How does a binder grip a greasy patch that is bordered by charges? The DUF465 domain-containing protein from a Gammaproteobacteria bacterium presents helices on which leucines and phenylalanines lie among arginines, lysines and glutamates. An 89-residue helical minibinder has to contend with both.

Target sequence: MKTEKLAAKMDHEIDATSECRQRHQQRLEAFLTQFRTEEEKLIRKLKQATDESSREKWREKLGMVREAYRILEA

Starting binder: NSSYIYYALYKFAKVLIIILLKMPGASEESKKYADDAQKYQNELMKLMDEEDENGPSKEIEKKIDEVADKLGDTVEKIIKIIIEYLENN

Structure prediction before any mutation:
């Protein structure tokens, strides 16, 4: 399940016992937003890089993030 | 159903631990946070399995919430380490 689908499902399931659950949901949504923002920055840095050393560095970091998305989808 | 929220937190933590341990030069502190997160993930899944088997109760829901708080606290620290790496290296 992709990150966006996880966030949408969390919004769907609110019940009366869960001020704590609302906190967990809000907290997780903030974490996911931070993580997505960092991926977008990496994509931009890779597009802007002109030397091979910089491009290799950004590719390695982007690869780490994308491999993690594959695990989330599994 | 509360399981979606806790399962989502579990999976997100799993992703972050993988990234943290793949980062070059993982510190002793990073390894400690990864170990803590894995401990809380295991506890969370065990409690959620117990709830599925025995049905909900106020006692088990309280335990789940407490473990999820600890996992969230640990994840927050892991995210800060990962973001620092991604932005500065």
């Amino acid at each position: 399940m992709k990150t966006e689908k996880l966030a949408a499902k969390m919004d769907h399931e609110i019940d009366a016992t869960s001020e704590c659950r609302q906190r967990h949901q809000q907290r997780l949504e903030a974490f996911l937003t931070q993580f997505r923002t960092e991926e977008e920055k990496l994509i931009r840095k890779l597009k802007q890089a002109t030397d091979e050393s910089s491009r290799e560095k950004w590719r390695e970091k982007l690869g780490m993030v994308r491999e993690a998305y594959r695990i989330l989808e599994a | 159903n509360s399981s979606y929220i806790y399962y989502a937190l579990y999976k997100f933590a799993k992703v972050l631990i993988i990234i943290l341990l793949k980062m070059p030069g993982a510190s002793e502190e990073s390894k400690k946070y990864a170990d803590d997160a894995q401990k809380y993930q295991n506890e969370l899944m065990k409690l959620m399995d117990e709830e599925d088997e025995n049905g909900p109760s106020k006692e088990i829901e309280k335990k789940i919430d407490e473990v999820a708080d600890k996992l969230g606290d640990t994840v927050e620290k892991i995210i800060k380490i990962i973001i620092e790496y991604l932005e500065n290296n």

Every structure and binding effect described here is predicted by computation, not measured. Each candidate adds mutations to the template, the best design so far, and only a positive effect changes the template. Mutations always refer to the binder, and the residues it contacts are labelled as the target's.

## Candidate 1

Problem: A8 in helix 1 grazes target L28, G72 in helix 3 grazes target R27 and F31, and N1 has no lasting contact. What do N1H, A8I and G72W do?

Solution: The predicted effect is negative. I8 meets target L28 and W72 hydrogen-bonds to target H24, but V75 loses target F31. The bulky tryptophan may prop helix 3 away.

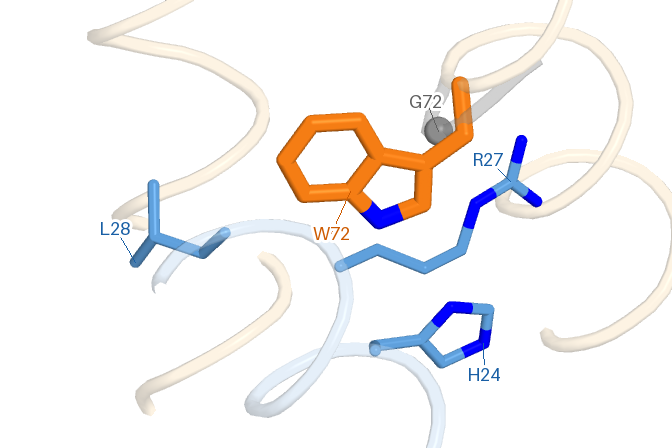
G72W beside target H24, R27 and L28, with the old residue gray, the new orange and the target blue. Here and below, any dashes link polar atoms that lie close in one sampled model; the text follows the consensus of the predictions, so the two can differ.

## Candidate 2

Problem: K14 has no steady partner, while E87 pairs with target K41 near the like-charged target E38. What follows from K14V and E87H?

Solution: The predicted effect is neutral. H87 hydrogen-bonds to target E38 but gives up the salt bridge, so lost repulsion and lost attraction may cancel.

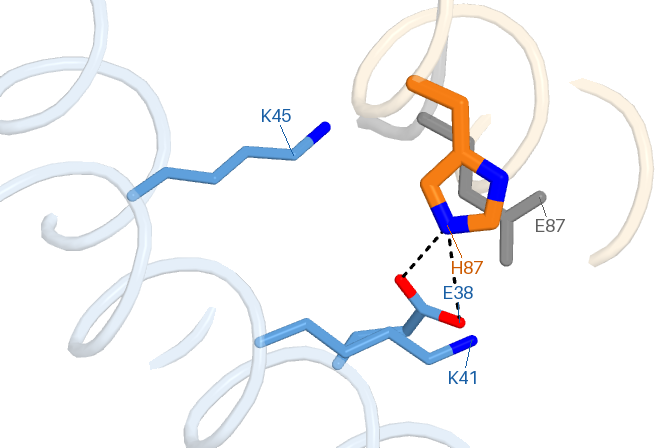
E87H with target E38, K41 and K45.

## Candidate 3

Problem: Y6 rests against target R21 and H24, and binder A68 against that same histidine. How do Y6E and A68H fare?

Solution: They have a neutral predicted effect. E6 largely lets go, while H68, D65 and D69 engage target H24, perhaps compensating.

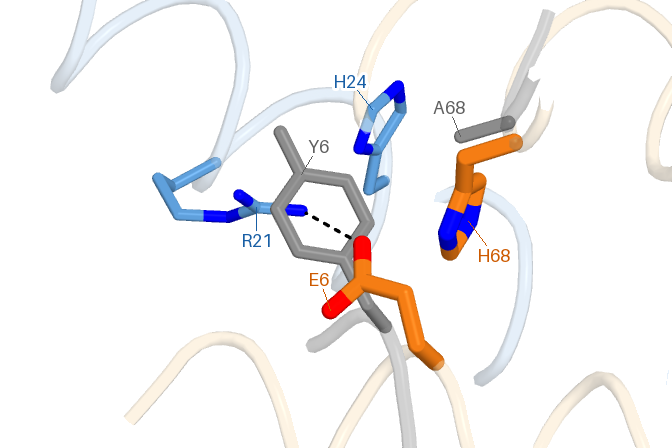
Y6E and A68H near target R21 and H24.

## Candidate 4

Problem: F12 nestles among target L28, F31, L32 and F35. Binder A68 touches target H24, D69 pairs with target R23, and I18 has no partner. What about F12I, I18W, A68R and D69H?

Solution: The predicted effect is strongly negative, and no reliable complex emerges. Removing the ring and adding arginine near target arginines are both plausible causes.

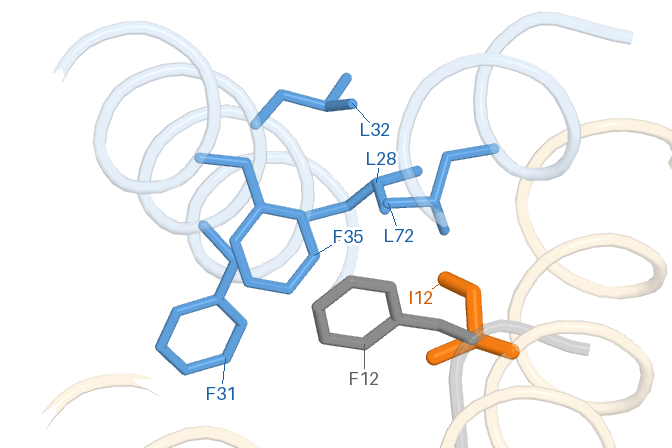
F12I among target L28, F31, L32 and F35.

## Candidate 5

Problem: F12 occupies that hydrophobic patch, V15 touches target A68, and Y85 touches target K61. What do F12L, V15I and Y85F change?

Solution: Their predicted effect is neutral. L12 keeps only target F31, while I15 adds target E67 and F85 shifts to target M64, possibly offsetting the loss.

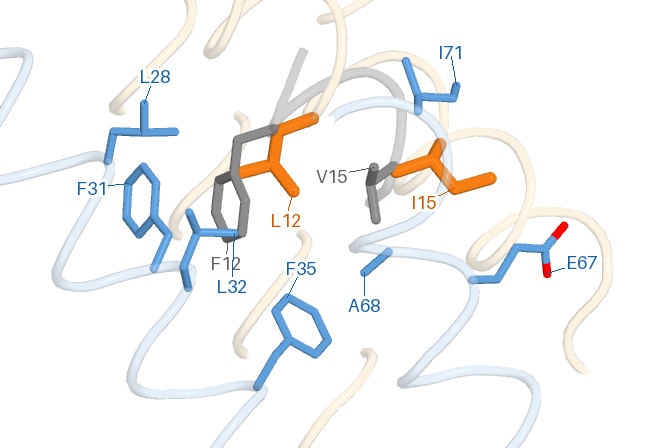
F12L and V15I with target F31, F35, E67 and A68.

## Candidate 6

Problem: E61 and E87 form salt bridges with target R21 and K41, respectively. What happens with E61K and E87M?

Solution: A negative effect is predicted. Both bridges disappear, and the new lysine may also be repelled by target R21.

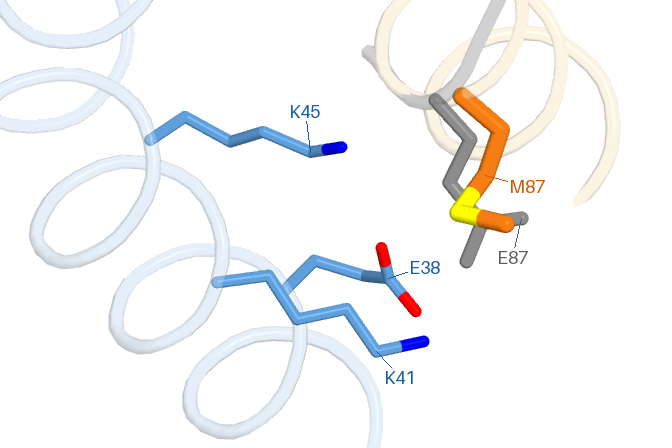
E87M near target E38, K41 and K45.

## Candidate 7

Problem: Along helix 3, D69 pairs with target R23 and E76 with target R27, while E76 and I79 touch target F31. How do D69L, E76D and I79P fare?

Solution: The predicted effect is sharply negative. The binder finds no dependable placement, perhaps because proline disrupts the helix's backbone hydrogen bonds.

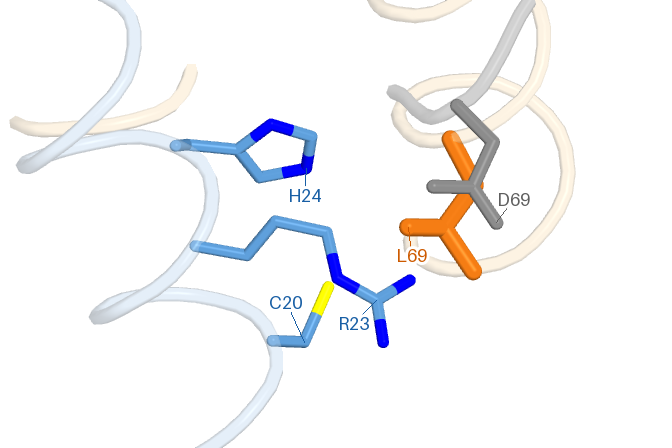
D69L with target C20, R23 and H24.

## Candidate 8

Problem: D69 pairs with target R23, and I83 in helix 3 lies against target Q34 and E38. What do D69N and I83F bring?

Solution: The predicted effect is positive, and both enter the template. N69 trades the bridge for a backbone hydrogen bond with target R27. F83 additionally reaches target F35, plausibly extending the hydrophobic interface.

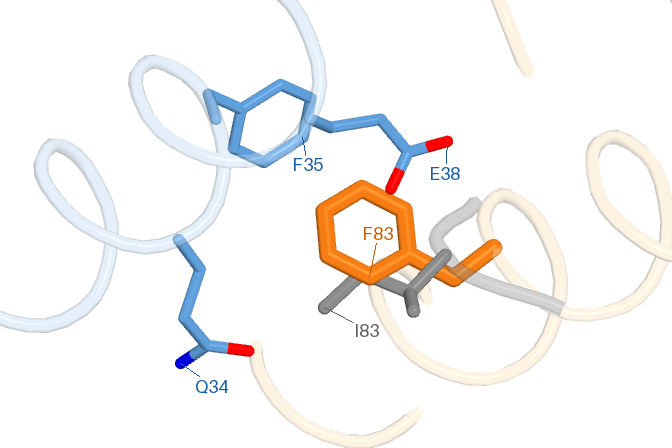
I83F beside target Q34, F35 and E38.

## Candidate 9

Problem: I19 touches target M64 and A68, G72 skims target R27 and F31, and I79 covers target F31 and F35. What about I19V, G72V and I79K?

Solution: A strongly negative effect is predicted, with no trustworthy complex. Burying lysine's charge against phenylalanines is a likely cost, and valine may crowd position 72.

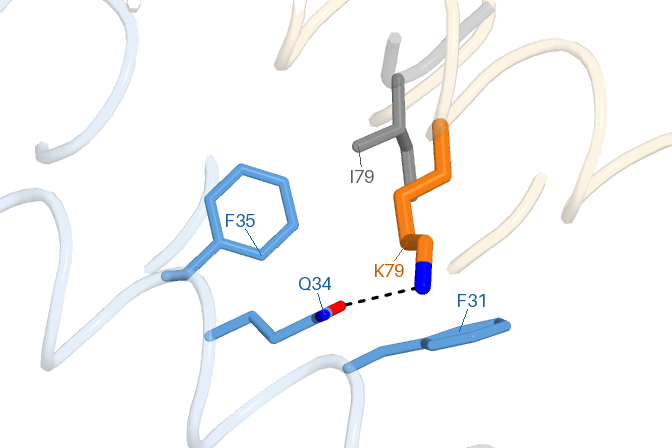
I79K near target F31, Q34 and F35.

## Candidate 10

Problem: Y4 has no partner, K11 grazes target L72 and A74, I79 covers target F31 and F35, and L86 meets target E38 and K61. What follows from Y4R, K11D, I79T and L86N?

Solution: Together they have a positive predicted effect and join the template. N86 hydrogen-bonds to target E38 and retains target K61, T79 keeps target F35, and R4 and D11 make only glancing contact. An amide may suit the charged surroundings of position 86 better than leucine.

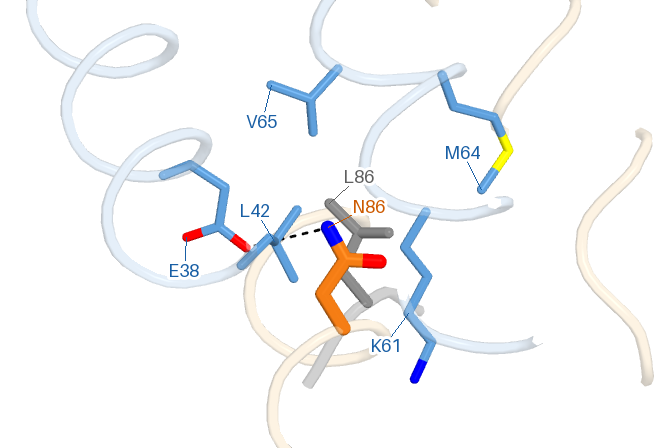
L86N among target E38, L42, K61 and V65.

## Candidate 11

Problem: F12 now contacts target F31, F35, A68 and L72, L16 touches target F35, and K58 has no steady partner. What do F12I, L16Y and K58R do?

Solution: The predicted effect is strongly negative. Although R58 pairs with target E13, I12 loses target F31 and T79 loses target F35. An outlying salt bridge apparently cannot replace central packing.

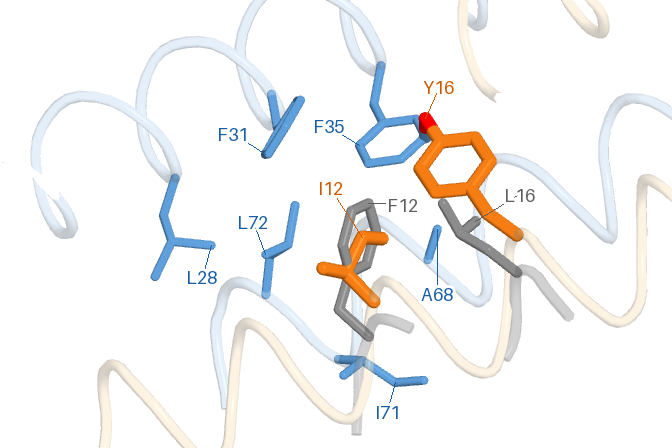
F12I and L16Y with target F31, F35, A68 and L72.

## Candidate 12

Problem: N42 in helix 2 makes no lasting contact, and E61 pairs with target R21. How do N42A and E61N fare?

Solution: The predicted effect is neutral. N61 merely brushes target T17, suggesting that the lost bridge is dispensable.

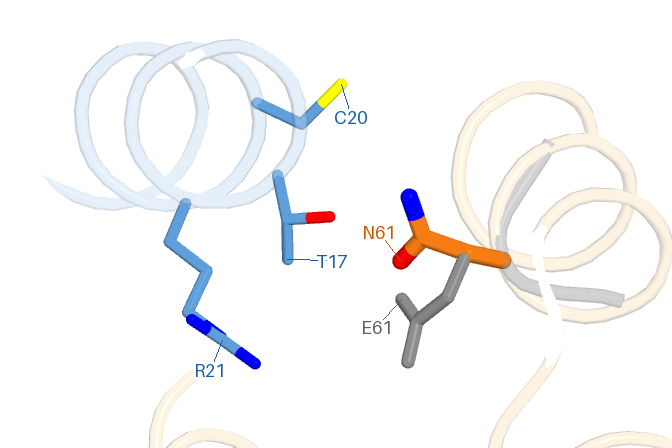
E61N near target T17, C20 and R21.

## Candidate 13

Problem: G72 skims target R27 and F31, F83 contacts target Q34, F35 and E38, and E87 pairs with target K41. What about G72A, F83L and E87M?

Solution: Their predicted effect is markedly negative. A72 meets target R27, but L83 loses target Q34, and the salt bridge goes. N69 and N86 also lose their hydrogen bonds to target R27 and E38, suggesting that helix 3 sits less well.

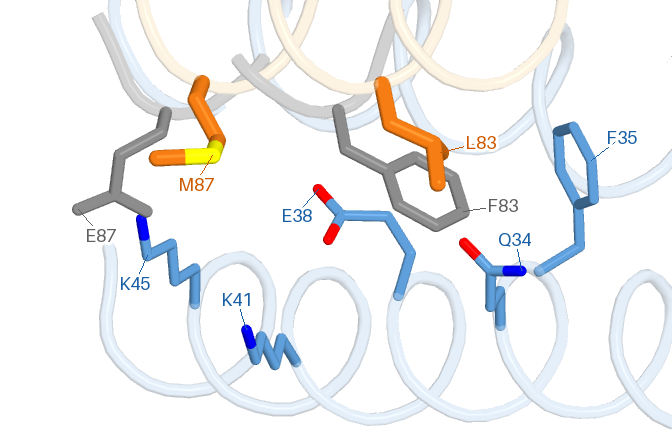
F83L and E87M with target Q34, F35, E38 and K41.

## Candidate 14

Problem: F12 and F83 both touch target F35, from different helices. What happens with F12Y and F83W?

Solution: The predicted effect is strongly negative. Y12 hydrogen-bonds to the backbone of target F31 and W83 reaches target V65, but L9, T79 and N86 lose contacts. Larger side chains may displace their neighbours.

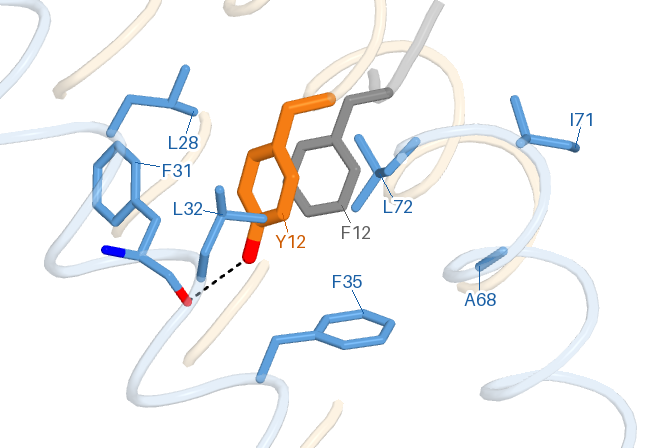
F12Y among target L28, F31, L32, F35 and L72.

## Candidate 15

Problem: E61 and E87 pair with target R21 and K41, and N69 has a backbone hydrogen bond with target R27. What do E61V, N69D and E87D change?

Solution: A neutral effect is predicted. The bridge to target R21 goes, D69 regains target R23, and D87 keeps target K41, probably an even exchange.

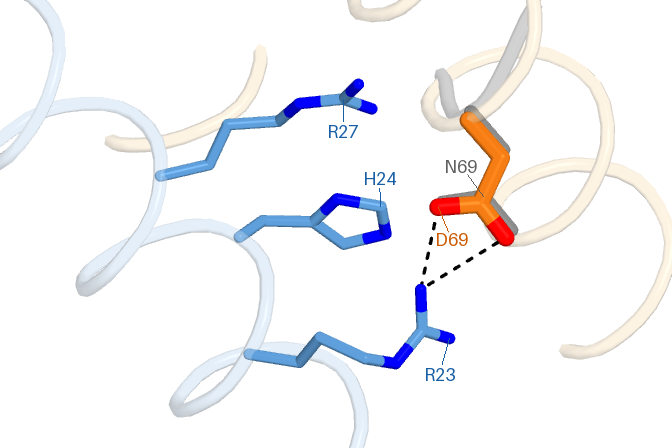
N69D beside target R23, H24 and R27.

## Candidate 16

Problem: Binder A68 touches target H24, and F83 lies against target Q34, F35 and E38. How do A68I and F83E fare?

Solution: The predicted effect is heavily negative, leaving no credible arrangement. Glutamate probably sacrifices aromatic packing while repelling target E38.

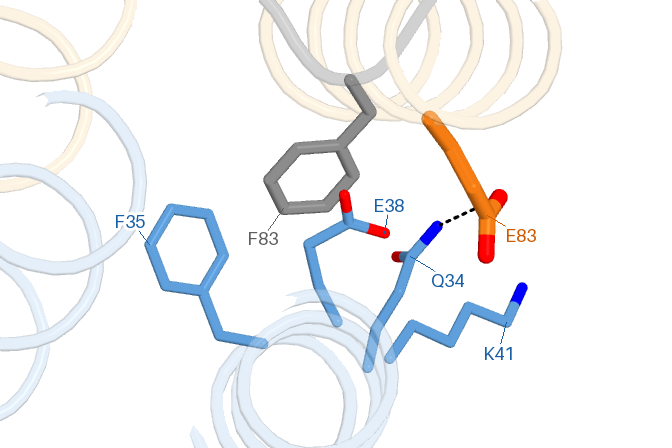
F83E with target Q34, F35, E38 and K41.

## Candidate 17

Problem: A8 grazes target L28 and I71, binder A68 touches target H24, and E51 has no partner. What follows from A8L, E51L and A68M?

Solution: The predicted effect is positive, so this becomes the template. L8 and I5 settle against target L28, M68 keeps target H24 as I5 and Y6 release it, and L51 stays uninvolved. Longer nonpolar side chains may fill space that alanine leaves open.

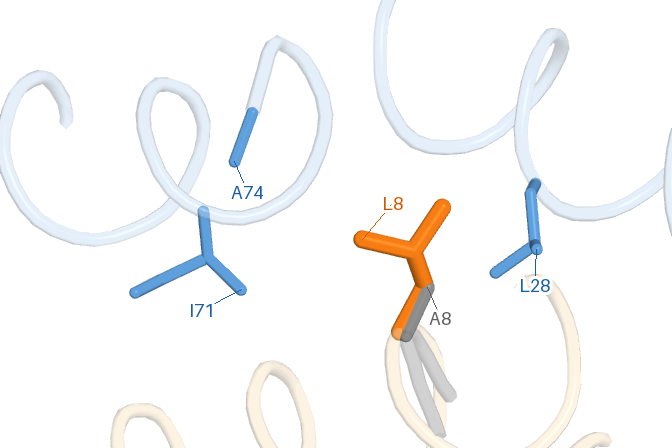
A8L near target L28, I71 and A74.

## Candidate 18

Problem: L9 touches target L28, M68 touches target H24, and E87 now only brushes target K41 and K45. What do L9I, M68Q and E87F do?

Solution: They have a strongly negative predicted effect. I9 and Q68 keep their partners, F87 finds none, and N86 loses its hydrogen bond to target E38. These contacts hardly explain so large a drop.

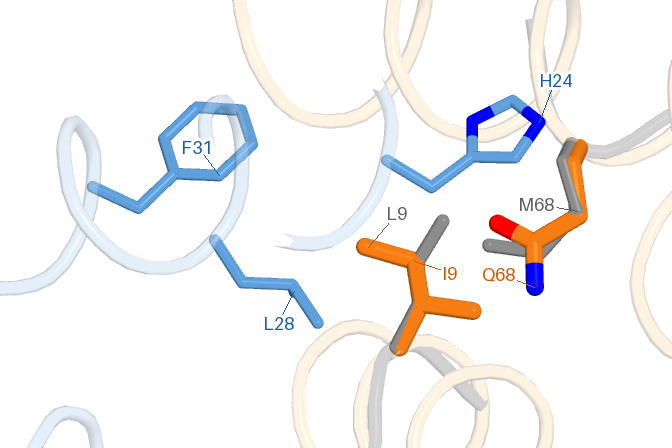
L9I and M68Q with target H24, L28 and F31.

## Candidate 19

Problem: F12 contacts target F31, F35, A68 and L72, and F83 contacts target Q34, F35 and E38. What if F12Y and F83Y give each a hydroxyl?

Solution: The predicted effect is strongly negative. Both tyrosines hydrogen-bond to the target backbone, but they and T79 stop packing against target F35. The new bonds seem a poor trade for that nonpolar contact.

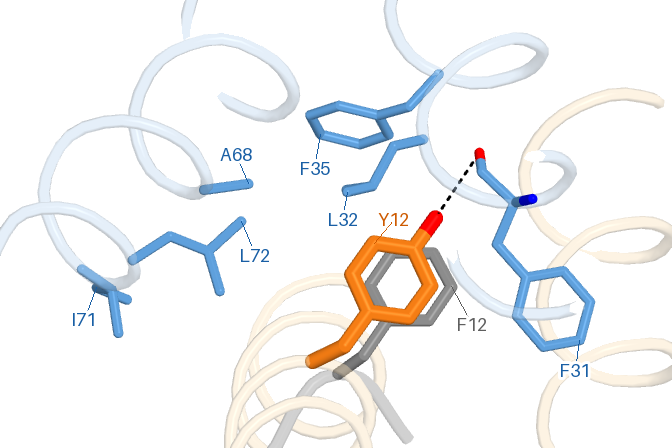
F12Y beside target F31, L32, F35 and L72.

## What the target wants

Candidate 17 is the best design overall, predicted to bind far better than the start. It carries Y4R, A8L, K11D, E51L, A68M, D69N, I79T, I83F and L86N.

Final binder: NSSRIYYLLYDFAKVLIIILLKMPGASEESKKYADDAQKYQNELMKLMDELDENGPSKEIEKKIDEVMNKLGDTVEKITKIIFEYNENN

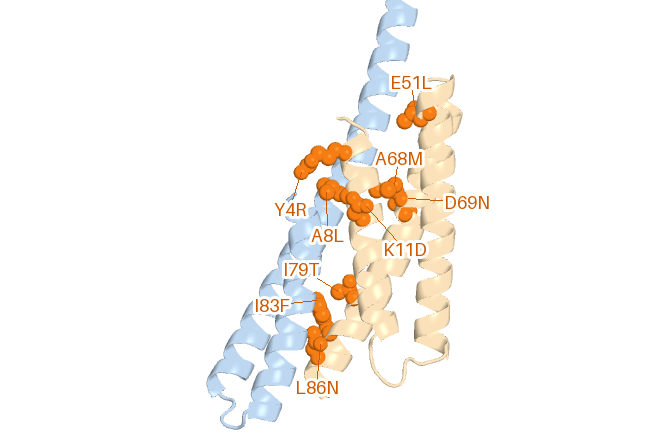
The final complex, with the target pale blue, the binder pale orange and mutated side chains as orange spheres.

Because mutations arrive in groups, preferences at single positions remain inferences. The predictions favor a hydrophobic centre, with phenylalanines at binder positions 12 and 83 around target F35, leucines at 8 and 9 against target L28, and methionine at 68 against target H24. Leucine can be tolerated at 12, and threonine or isoleucine fits at 79.

Around that centre they favor polar partners, including N86 for target E38 and K61, while D73 and E76 pair with target R27. The salt bridges from binder positions 61 and 69 appear optional.

The predictions disfavor designs with isoleucine or tyrosine at 12, replacements for F83, proline or lysine at 79, anything larger than glycine at 72, or a greasy residue at 87. Above all, they favor keeping the packing around target F31 and F35 over gaining a hydrogen bond or salt bridge at its expense.